What a small binder needs to hold a strand-rich face of a Brix-domain protein

The surface in question is a patch of exposed strands, flanked by loops and the end of a helix. It offers an unusual mix: a cluster of positively charged side chains, a broad tryptophan, a few greasy spots, and strand edges whose backbones are free to pair with a partner. It belongs to a probable Brix domain-containing ribosomal biogenesis protein from Candidatus Bathyarchaeota archaeon, and the binder that covers it is a 63-residue minibinder. The structures here are computed models, and each verdict on whether a substitution helps, hurts or leaves binding alone is also a calculation, not a measurement.

Target sequence: MAKELREEYNRVLITTSHRPSRRVRSFINDLKLVIPDAIKVNRGKMGLHDVMATALENRCNRIVIVSRWRGNPGKMCFYKLSSNNTYIQIDPVVYISSVKLAREVKDRIYFKPKEAIMDINSNNKALVDFGNMLSKALNIKEWSQTDLYVKVKIKESQKFFCTILFVKNNTNTLCGPIINVKHICRLKN

Starting binder sequence: MSDEDDFLNPEFLSDGVKTAEEARKEYKKLKKDGKLYVGPDLKIESMSDEELILFMREVLSYQ

Folding the sequences together gives this model.
Amino acid sequence: MAKELREEYNRVLITTSHRPSRRVRSFINDLKLVIPDAIKVNRGKMGLHDVMATALENRCNRIVIVSRWRGNPGKMCFYKLSSNNTYIQIDPVVYISSVKLAREVKDRIYFKPKEAIMDINSNNKALVDFGNMLSKALNIKEWSQTDLYVKVKIKESQKFFCTILFVKNNTNTLCGPIINVKHICRLKN
Amino acid sequence: MSDEDDFLNPEFLSDGVKTAEEARKEYKKLKKDGKLYVGPDLKIESMSDEELILFMREVLSYQ
Repeated sequence: MAKELREEYNRVLITTSHRPSRRVRSFINDLKLVIPDAIKVNRGKMGLHDVMATALENRCNRIVIVSRWRGNPGKMCFYKLSSNNTYIQIDPVVYISSVKLAREVKDRIYFKPKEAIMDINSNNKALVDFGNMLSKALNIKEWSQTDLYVKVKIKESQKFFCTILFVKNNTNTLCGPIINVKHICRLKN
Repeated sequence: MSDEDDFLNPEFLSDGVKTAEEARKEYKKLKKDGKLYVGPDLKIESMSDEELILFMREVLSYQ
């Protein structure tokens, strides 16, 4: 029913639930910097429909909403926009155990990528599934034609479901926050 | 619209799952169906009944 947006609608809008903590605000700033062409908006009193309208005005095809849990980033929800002024929630719902903000990461560099590439180096099907869902949710590619990319790494963890890292191109140099993922949920199909 | 201080607020979650037994049944179903992916530290048996019920109400809100 809903039609896909035109090719030039390729940005990601990042915002929060209502009344975000300072730490949630810092986290979405960090996300905005590592996701190419992302925009950040203050939630204020906007309902979800207002967020969608803002996203369309800014040529976005995706929305990320970060919700608070006890002063920290606790949940990320993802939405896809359509040309008929509609939006749908898409996989996954990500529940966050903890984050390390970019300013808290030792040896973190500032790097403004032109593209984002997904790096899933795992025999764990659940992590591969998550990487594929996250790639669709954030317009992340499998490869880049330039050296100006961030690599999104989904790392196995003995404690968490996984840890998400942002590294500069084909290096181990961190350029964004660290996200420890507690678990994820898929939506009903 | 109501405040969203924390997303596991009982005031904003449905009460469709009322007991820990119901919550465990739904948890097993969602894991079997590939709808819920959990890390090694998320052990259902270590959660209090109330925690488990709220957790499953939240997860089921997306089903």

The starting binder grips this surface in three places. Near its front end, Asp6 forms a salt bridge with target Arg68, Phe7 sits among target Ser67, Trp69, Gly74, Lys75 and Tyr95, and Leu8 packs against Trp69. In the middle, a loop runs along a target strand: Lys35, Tyr37 and Gly39 pair backbone to backbone with Arg186, Ile184 and Lys182, while the Tyr37 side chain hydrogen-bonds to Asp129. At the far end, helix 2 brings Glu58 to Lys75 and Tyr95, and Tyr62 to Lys75, Gln89, Val93 and Leu187. This is the first baseline.

The first mutant carries Tyr27→Phe, in helix 1 of the binder, where the tyrosine has no steady contact with the target. It scores above the baseline and replaces it. Phe27 doesn't touch the target either. Elsewhere, Tyr37 now reaches target Met133, while the salt bridge from Asp6 to Arg68 disappears. These contacts don't clearly explain the gain.

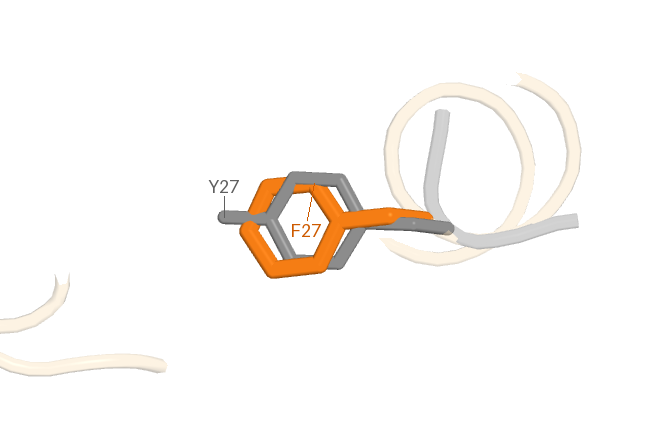
Tyr27→Phe in close-up, with the old side chain gray and the new one orange; target residues are blue in these views, but none is close enough to be drawn here. The close-ups each come from a single predicted structure, whose polar contacts are dashed; the description keeps to bonds found in a majority of the models.

Next comes Asp5→Asn/Asp6→Ala/Phe55→Met. In the baseline, Asp5 packs on target Trp69 and hydrogen-bonds to the backbone of Arg70, Asp6 bonds to Ser17 and the backbone of Arg68, and Phe55 on helix 2 rests against His183. The mutant scores level with the baseline, which stays. Asn5 and Ala6 have no steady contact, yet Met55 keeps its place on His183, perhaps because it is also large and nonpolar. Why the lost polar contacts cost so little is not evident.

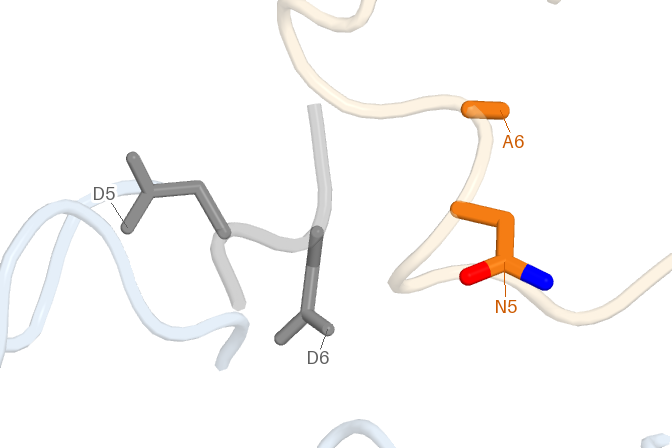
Asp5→Asn and Asp6→Ala in close-up, with no target residue close enough to be drawn.

Phe7→Ala/Leu8→Glu/Glu58→Lys alters both ends of the interface. Phe7 fills the pocket around Trp69 and Tyr95, Leu8 packs on Trp69, and Glu58 pairs with Lys75 and bonds to Tyr95. This mutant scores far below the baseline and is dropped. The model finds no docked arrangement it trusts, so there are no new contacts to read. A likely factor is charge, since Lys58 would face the target's Lys75, but the three changes can't be separated.

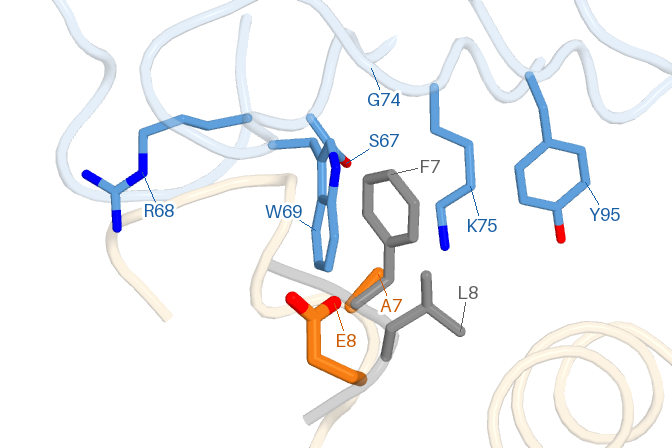
Phe7→Ala and Leu8→Glu in close-up, with target Ser67, Arg68, Trp69, Gly74, Lys75 and Tyr95.

Asp5→Thr/Glu58→Gln/Gln63→Asp follows. Asp5 touches Trp69 and the backbone of Arg70, Glu58 holds Lys75 and Tyr95, and Gln63, at the binder's tail, bonds to the backbone of Arg186. The mutant scores far below the baseline, which is kept. Again the binder has no dependable predicted position. Both Thr5 and Gln58 give up a negative charge near a positively charged surface, which may contribute.

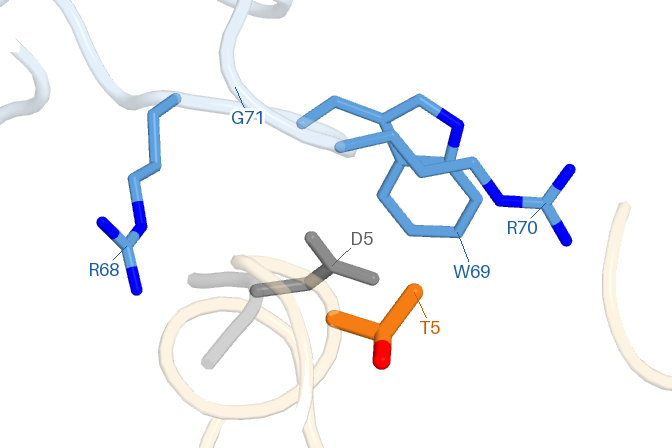
Asp5→Thr in close-up, with target Arg68, Trp69, Arg70 and Gly71.

In Arg24→Lys/Leu42→Phe/Glu58→Asp, Arg24 on helix 1 and Leu42 in a loop have no steady target contact, while Glu58 makes its usual links to Lys75 and Tyr95. The mutant scores above the baseline and takes its place. Asp58 keeps both the salt bridge and the hydrogen bond, Phe42 now packs on His183, and Asp5 shifts from Trp69 to a salt bridge with Arg19. The larger aromatic ring at 42 may help, but the gain belongs to the set.

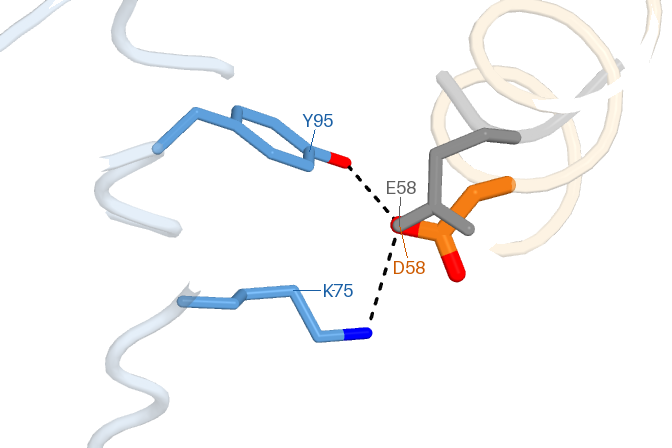
Glu58→Asp in close-up, with target Lys75 and Tyr95.

Lys18→Gly/Lys31→Val/Glu51→Ile mostly concerns residues away from the target: Lys18 and Lys31 don't contact it, and Glu51 on helix 2 only grazes Trp69, Arg70 and Lys182. This mutant scores above the baseline and becomes the new one. Ile51 packs on Trp69, and Leu36 settles against Cys185. A nonpolar side chain plausibly suits the tryptophan better than an acid does, though the trio was tested only together.

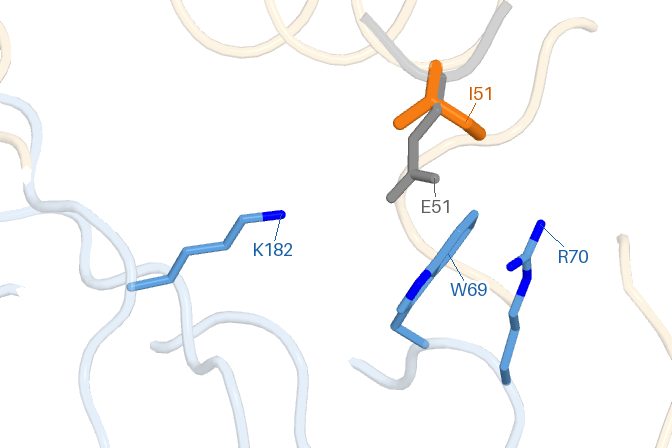
Glu51→Ile in close-up, with target Trp69, Arg70 and Lys182.

Leu36→Ala is a lone substitution in the strand-pairing loop, where Leu36 packs on Cys185. It scores below the baseline, so Leu36 remains. Ala36 makes only fleeting contact with Ile184 and Cys185; Val59 moves onto Cys185, and Asp41 loses Gln158. The smaller side chain probably leaves too little nonpolar contact.

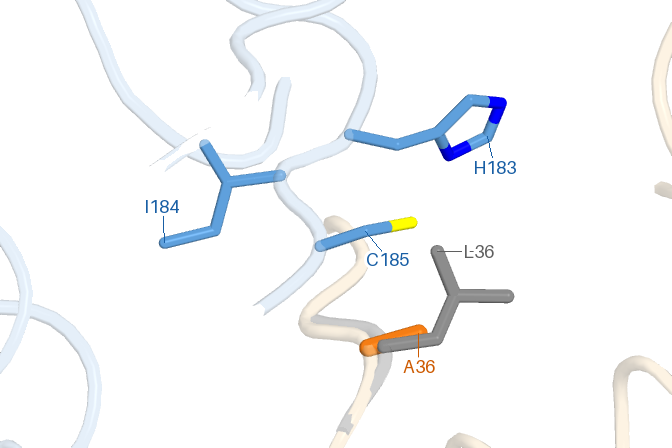
Leu36→Ala in close-up, with target His183, Ile184 and Cys185.

Gly34→Arg sits just before that stretch, where Gly34 lightly brushes Arg186. The mutant scores level with the baseline, which is unchanged. Arg34 also does little more than brush Arg186, while Tyr37 loses its packing on Asp129 and Met133. The added bulk and charge appear to find no useful partner.

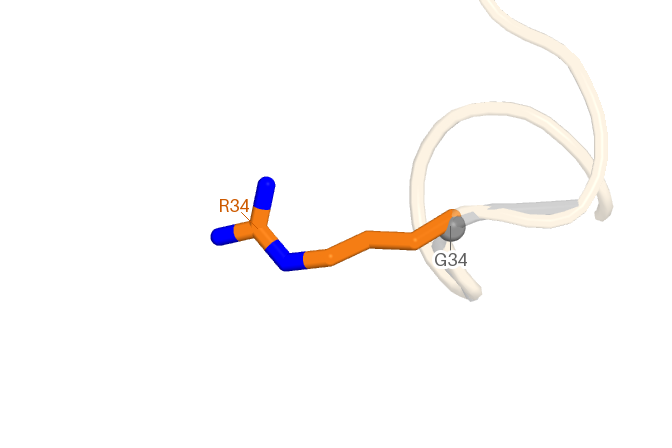
Gly34→Arg in close-up, with no target residue close enough to be drawn.

Asp6→Glu/Lys35→Thr/Leu36→Phe touches two working regions. Asp6 has its salt bridge with Arg68 again, plus contacts with Trp69 and the backbone of Arg70; Lys35 pairs through its backbone with Arg186; Leu36 packs on Cys185. The mutant scores far below the baseline and is set aside. Yet Glu6 and Thr35 preserve those contacts, and Phe36 spreads over Tyr95, His183, Ile184 and Cys185. Asp5 does lose its salt bridge with Arg68, but the contact list doesn't account for so large a drop.

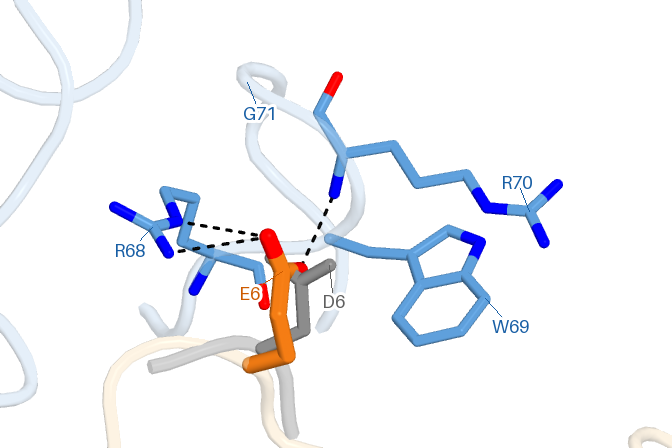
Asp6→Glu in close-up, with target Arg68, Trp69, Arg70 and Gly71.

Asp58→Ile tests the helix 2 acid by itself, replacing the residue that forms a salt bridge with Lys75 and a hydrogen bond to Tyr95. It scores far below the baseline, and Asp58 stays. No reliable placement emerges from the model. Isoleucine has neither the charge to pair with Lys75 nor the polarity to bond with Tyr95, which is the likely problem.

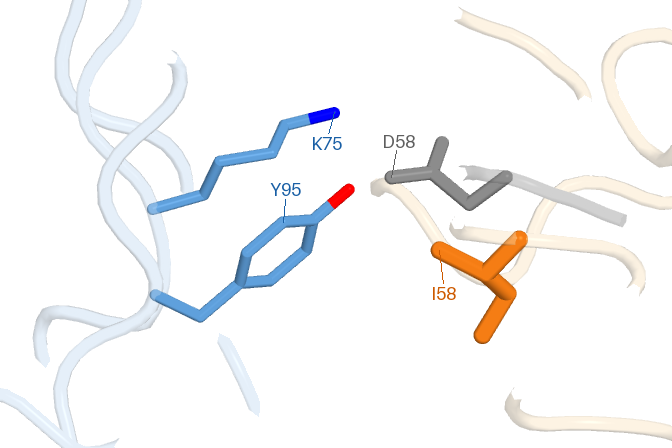
Asp58→Ile in close-up, with target Lys75 and Tyr95.

Asp3→Ser changes a loop residue near the binder's front end that only skims Arg68. The mutant scores level with the baseline, which is retained. Ser3 skims the same arginine, so the lost charge seems to matter little at this spot.

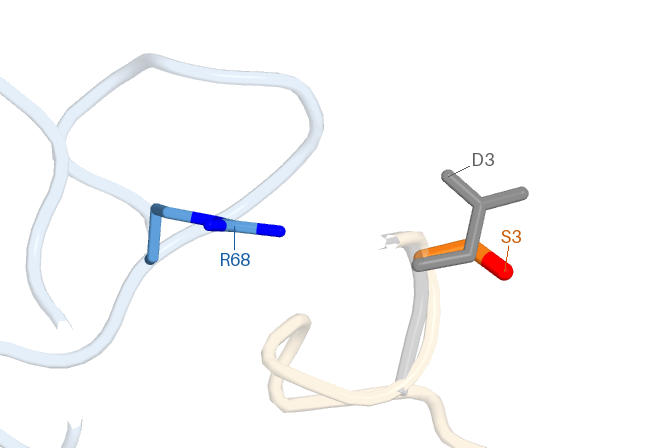
Asp3→Ser in close-up, with target Arg68.

Ser2→Asp/Leu8→Tyr/Val38→Leu involves three loop residues: Ser2 bonds through its backbone to Arg68, Leu8 packs on Trp69, and Val38 packs on His183. The mutant scores far below the baseline and is not carried forward. All three replacements keep the listed contacts, and the only recorded loss is Asp41 against Gln158. The contacts leave this result unexplained.

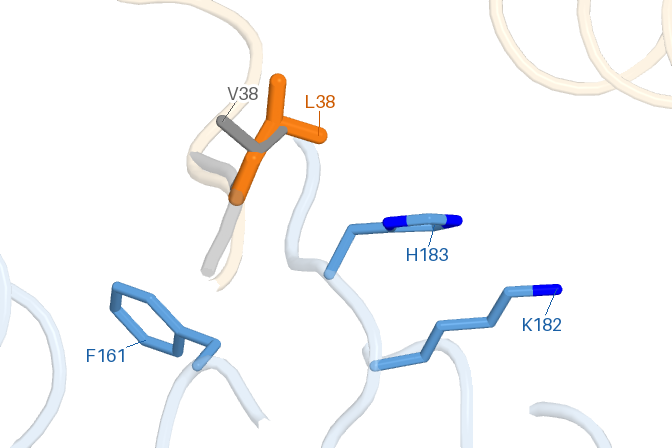
Val38→Leu in close-up, with target Phe161, Lys182 and His183.

Asp5→Trp/Asp6→Glu/Phe42→Thr starts from an Asp5 that forms salt bridges with Arg19 and Arg68, an Asp6 that pairs with Arg68 and packs on Trp69, and a Phe42 on His183. The mutant scores below the baseline, which holds. Trp5 packs on Trp69 but can't replace the lost charge; Glu6 still pairs with Arg68; Thr42 hardly meets His183. Losing charge at 5 and bulk at 42 may both matter.

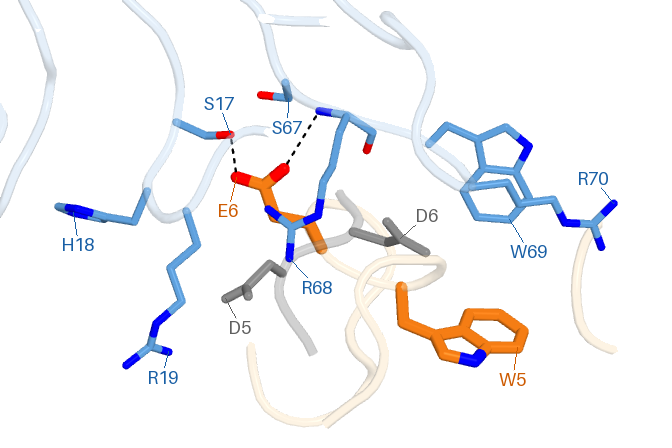
Asp5→Trp and Asp6→Glu in close-up, with target Ser17, His18, Arg19, Ser67, Arg68, Trp69 and Arg70.

Lys35→Phe/Phe42→Trp/Tyr62→Asn again alters Lys35, with its backbone pairing to Arg186, and Phe42 on His183. It also replaces Tyr62, which bonds to Lys75, packs on Gln89, Val93 and Leu187, and pairs by backbone with Lys188. The mutant scores below the baseline and goes no further. Phe35 gains packing on Arg186, Leu187 and Lys188, and Trp42 stays on His183, but Asn62 keeps only Leu187. The smaller side chain at 62 is a plausible weak point.

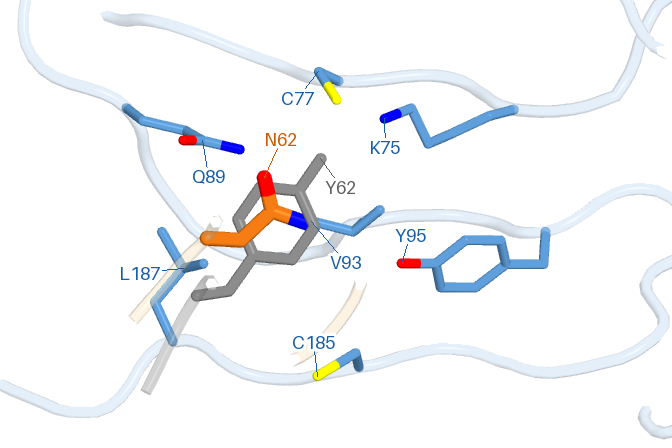
Tyr62→Asn in close-up, with target Lys75, Cys77, Gln89, Val93, Tyr95, Cys185 and Leu187.

Asp5→Gln/Tyr62→Glu/Gln63→Ser returns to the tail. Asp5 holds Arg19 and Arg68, Tyr62 makes the contacts just described, and Gln63 bonds to the backbone of Arg186. This mutant scores below the baseline, which survives. Glu62 does form a salt bridge with Lys75 and a bond to Gln89, but its packing shrinks to Val93. Gln5 makes only passing contacts, and Ser63 moves to Lys188. The new charge pair may not repay the lost aromatic surface.

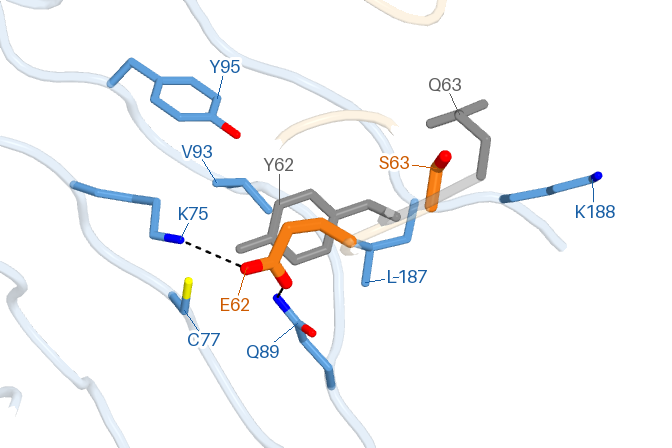
Tyr62→Glu and Gln63→Ser in close-up, with target Lys75, Cys77, Gln89, Val93, Tyr95, Leu187 and Lys188.

Asp41→Asn is a single change in the loop after the strand-pairing stretch, where Asp41 packs on Gln158. It scores level with the baseline, so Asp41 stays. Asn41 hydrogen-bonds to both the side chain and the backbone of Gln158, but these extra polar contacts bring no predicted gain.

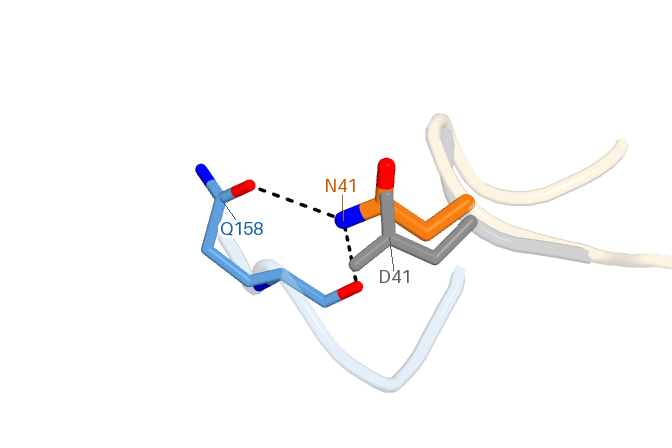
Asp41→Asn in close-up, with target Gln158.

The best design overall is therefore the Lys18→Gly/Lys31→Val/Glu51→Ile mutant, which also carries Tyr27→Phe and Arg24→Lys/Leu42→Phe/Glu58→Asp. It scores far above the starting binder.

Final binder sequence: MSDEDDFLNPEFLSDGVGTAEEAKKEFKKLVKDGKLYVGPDFKIESMSDEILILFMRDVLSYQ

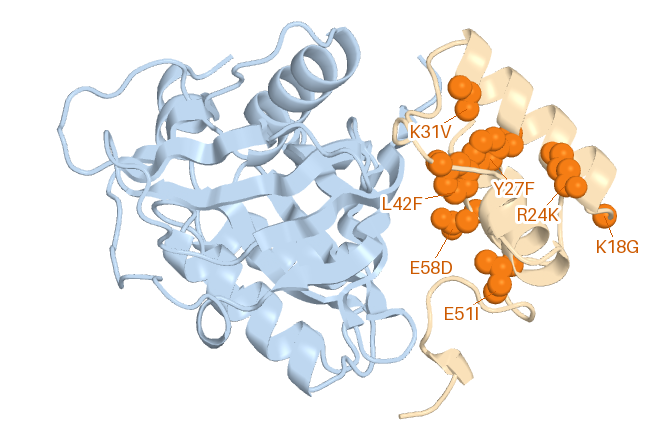
The whole final complex, with the target pale blue, the binder pale orange, and the side chains that differ from the start shown as orange spheres.

What does this target want from a binder? The clearest predicted need is an acid at position 58, facing Lys75 and Tyr95: aspartate serves in the best design, and isoleucine alone is enough to ruin the prediction. Position 36 favors a nonpolar side chain larger than alanine, to cover Cys185, though phenylalanine fares badly in a combined mutant. Tyr62 looks valuable for joining aromatic packing to a polar contact with Lys75, and Phe7 for filling the space by Trp69 and Tyr95, but both were changed only alongside other residues. The same caution applies to Phe42 against His183 and Ile51 against Trp69, which arrived in successful sets.

The front-end acids are a subtler case. Asp5 and Asp6 suit the arginines around them, yet losing both was tolerated in an early background, so neither is proven essential. Positions 3, 34 and 41 accept the single changes tried. Overall, the predictions favor keeping the acid by Lys75, keeping nonpolar bulk over Cys185, and being wary of swaps at several contact positions at once, even when the modelled contacts appear to survive.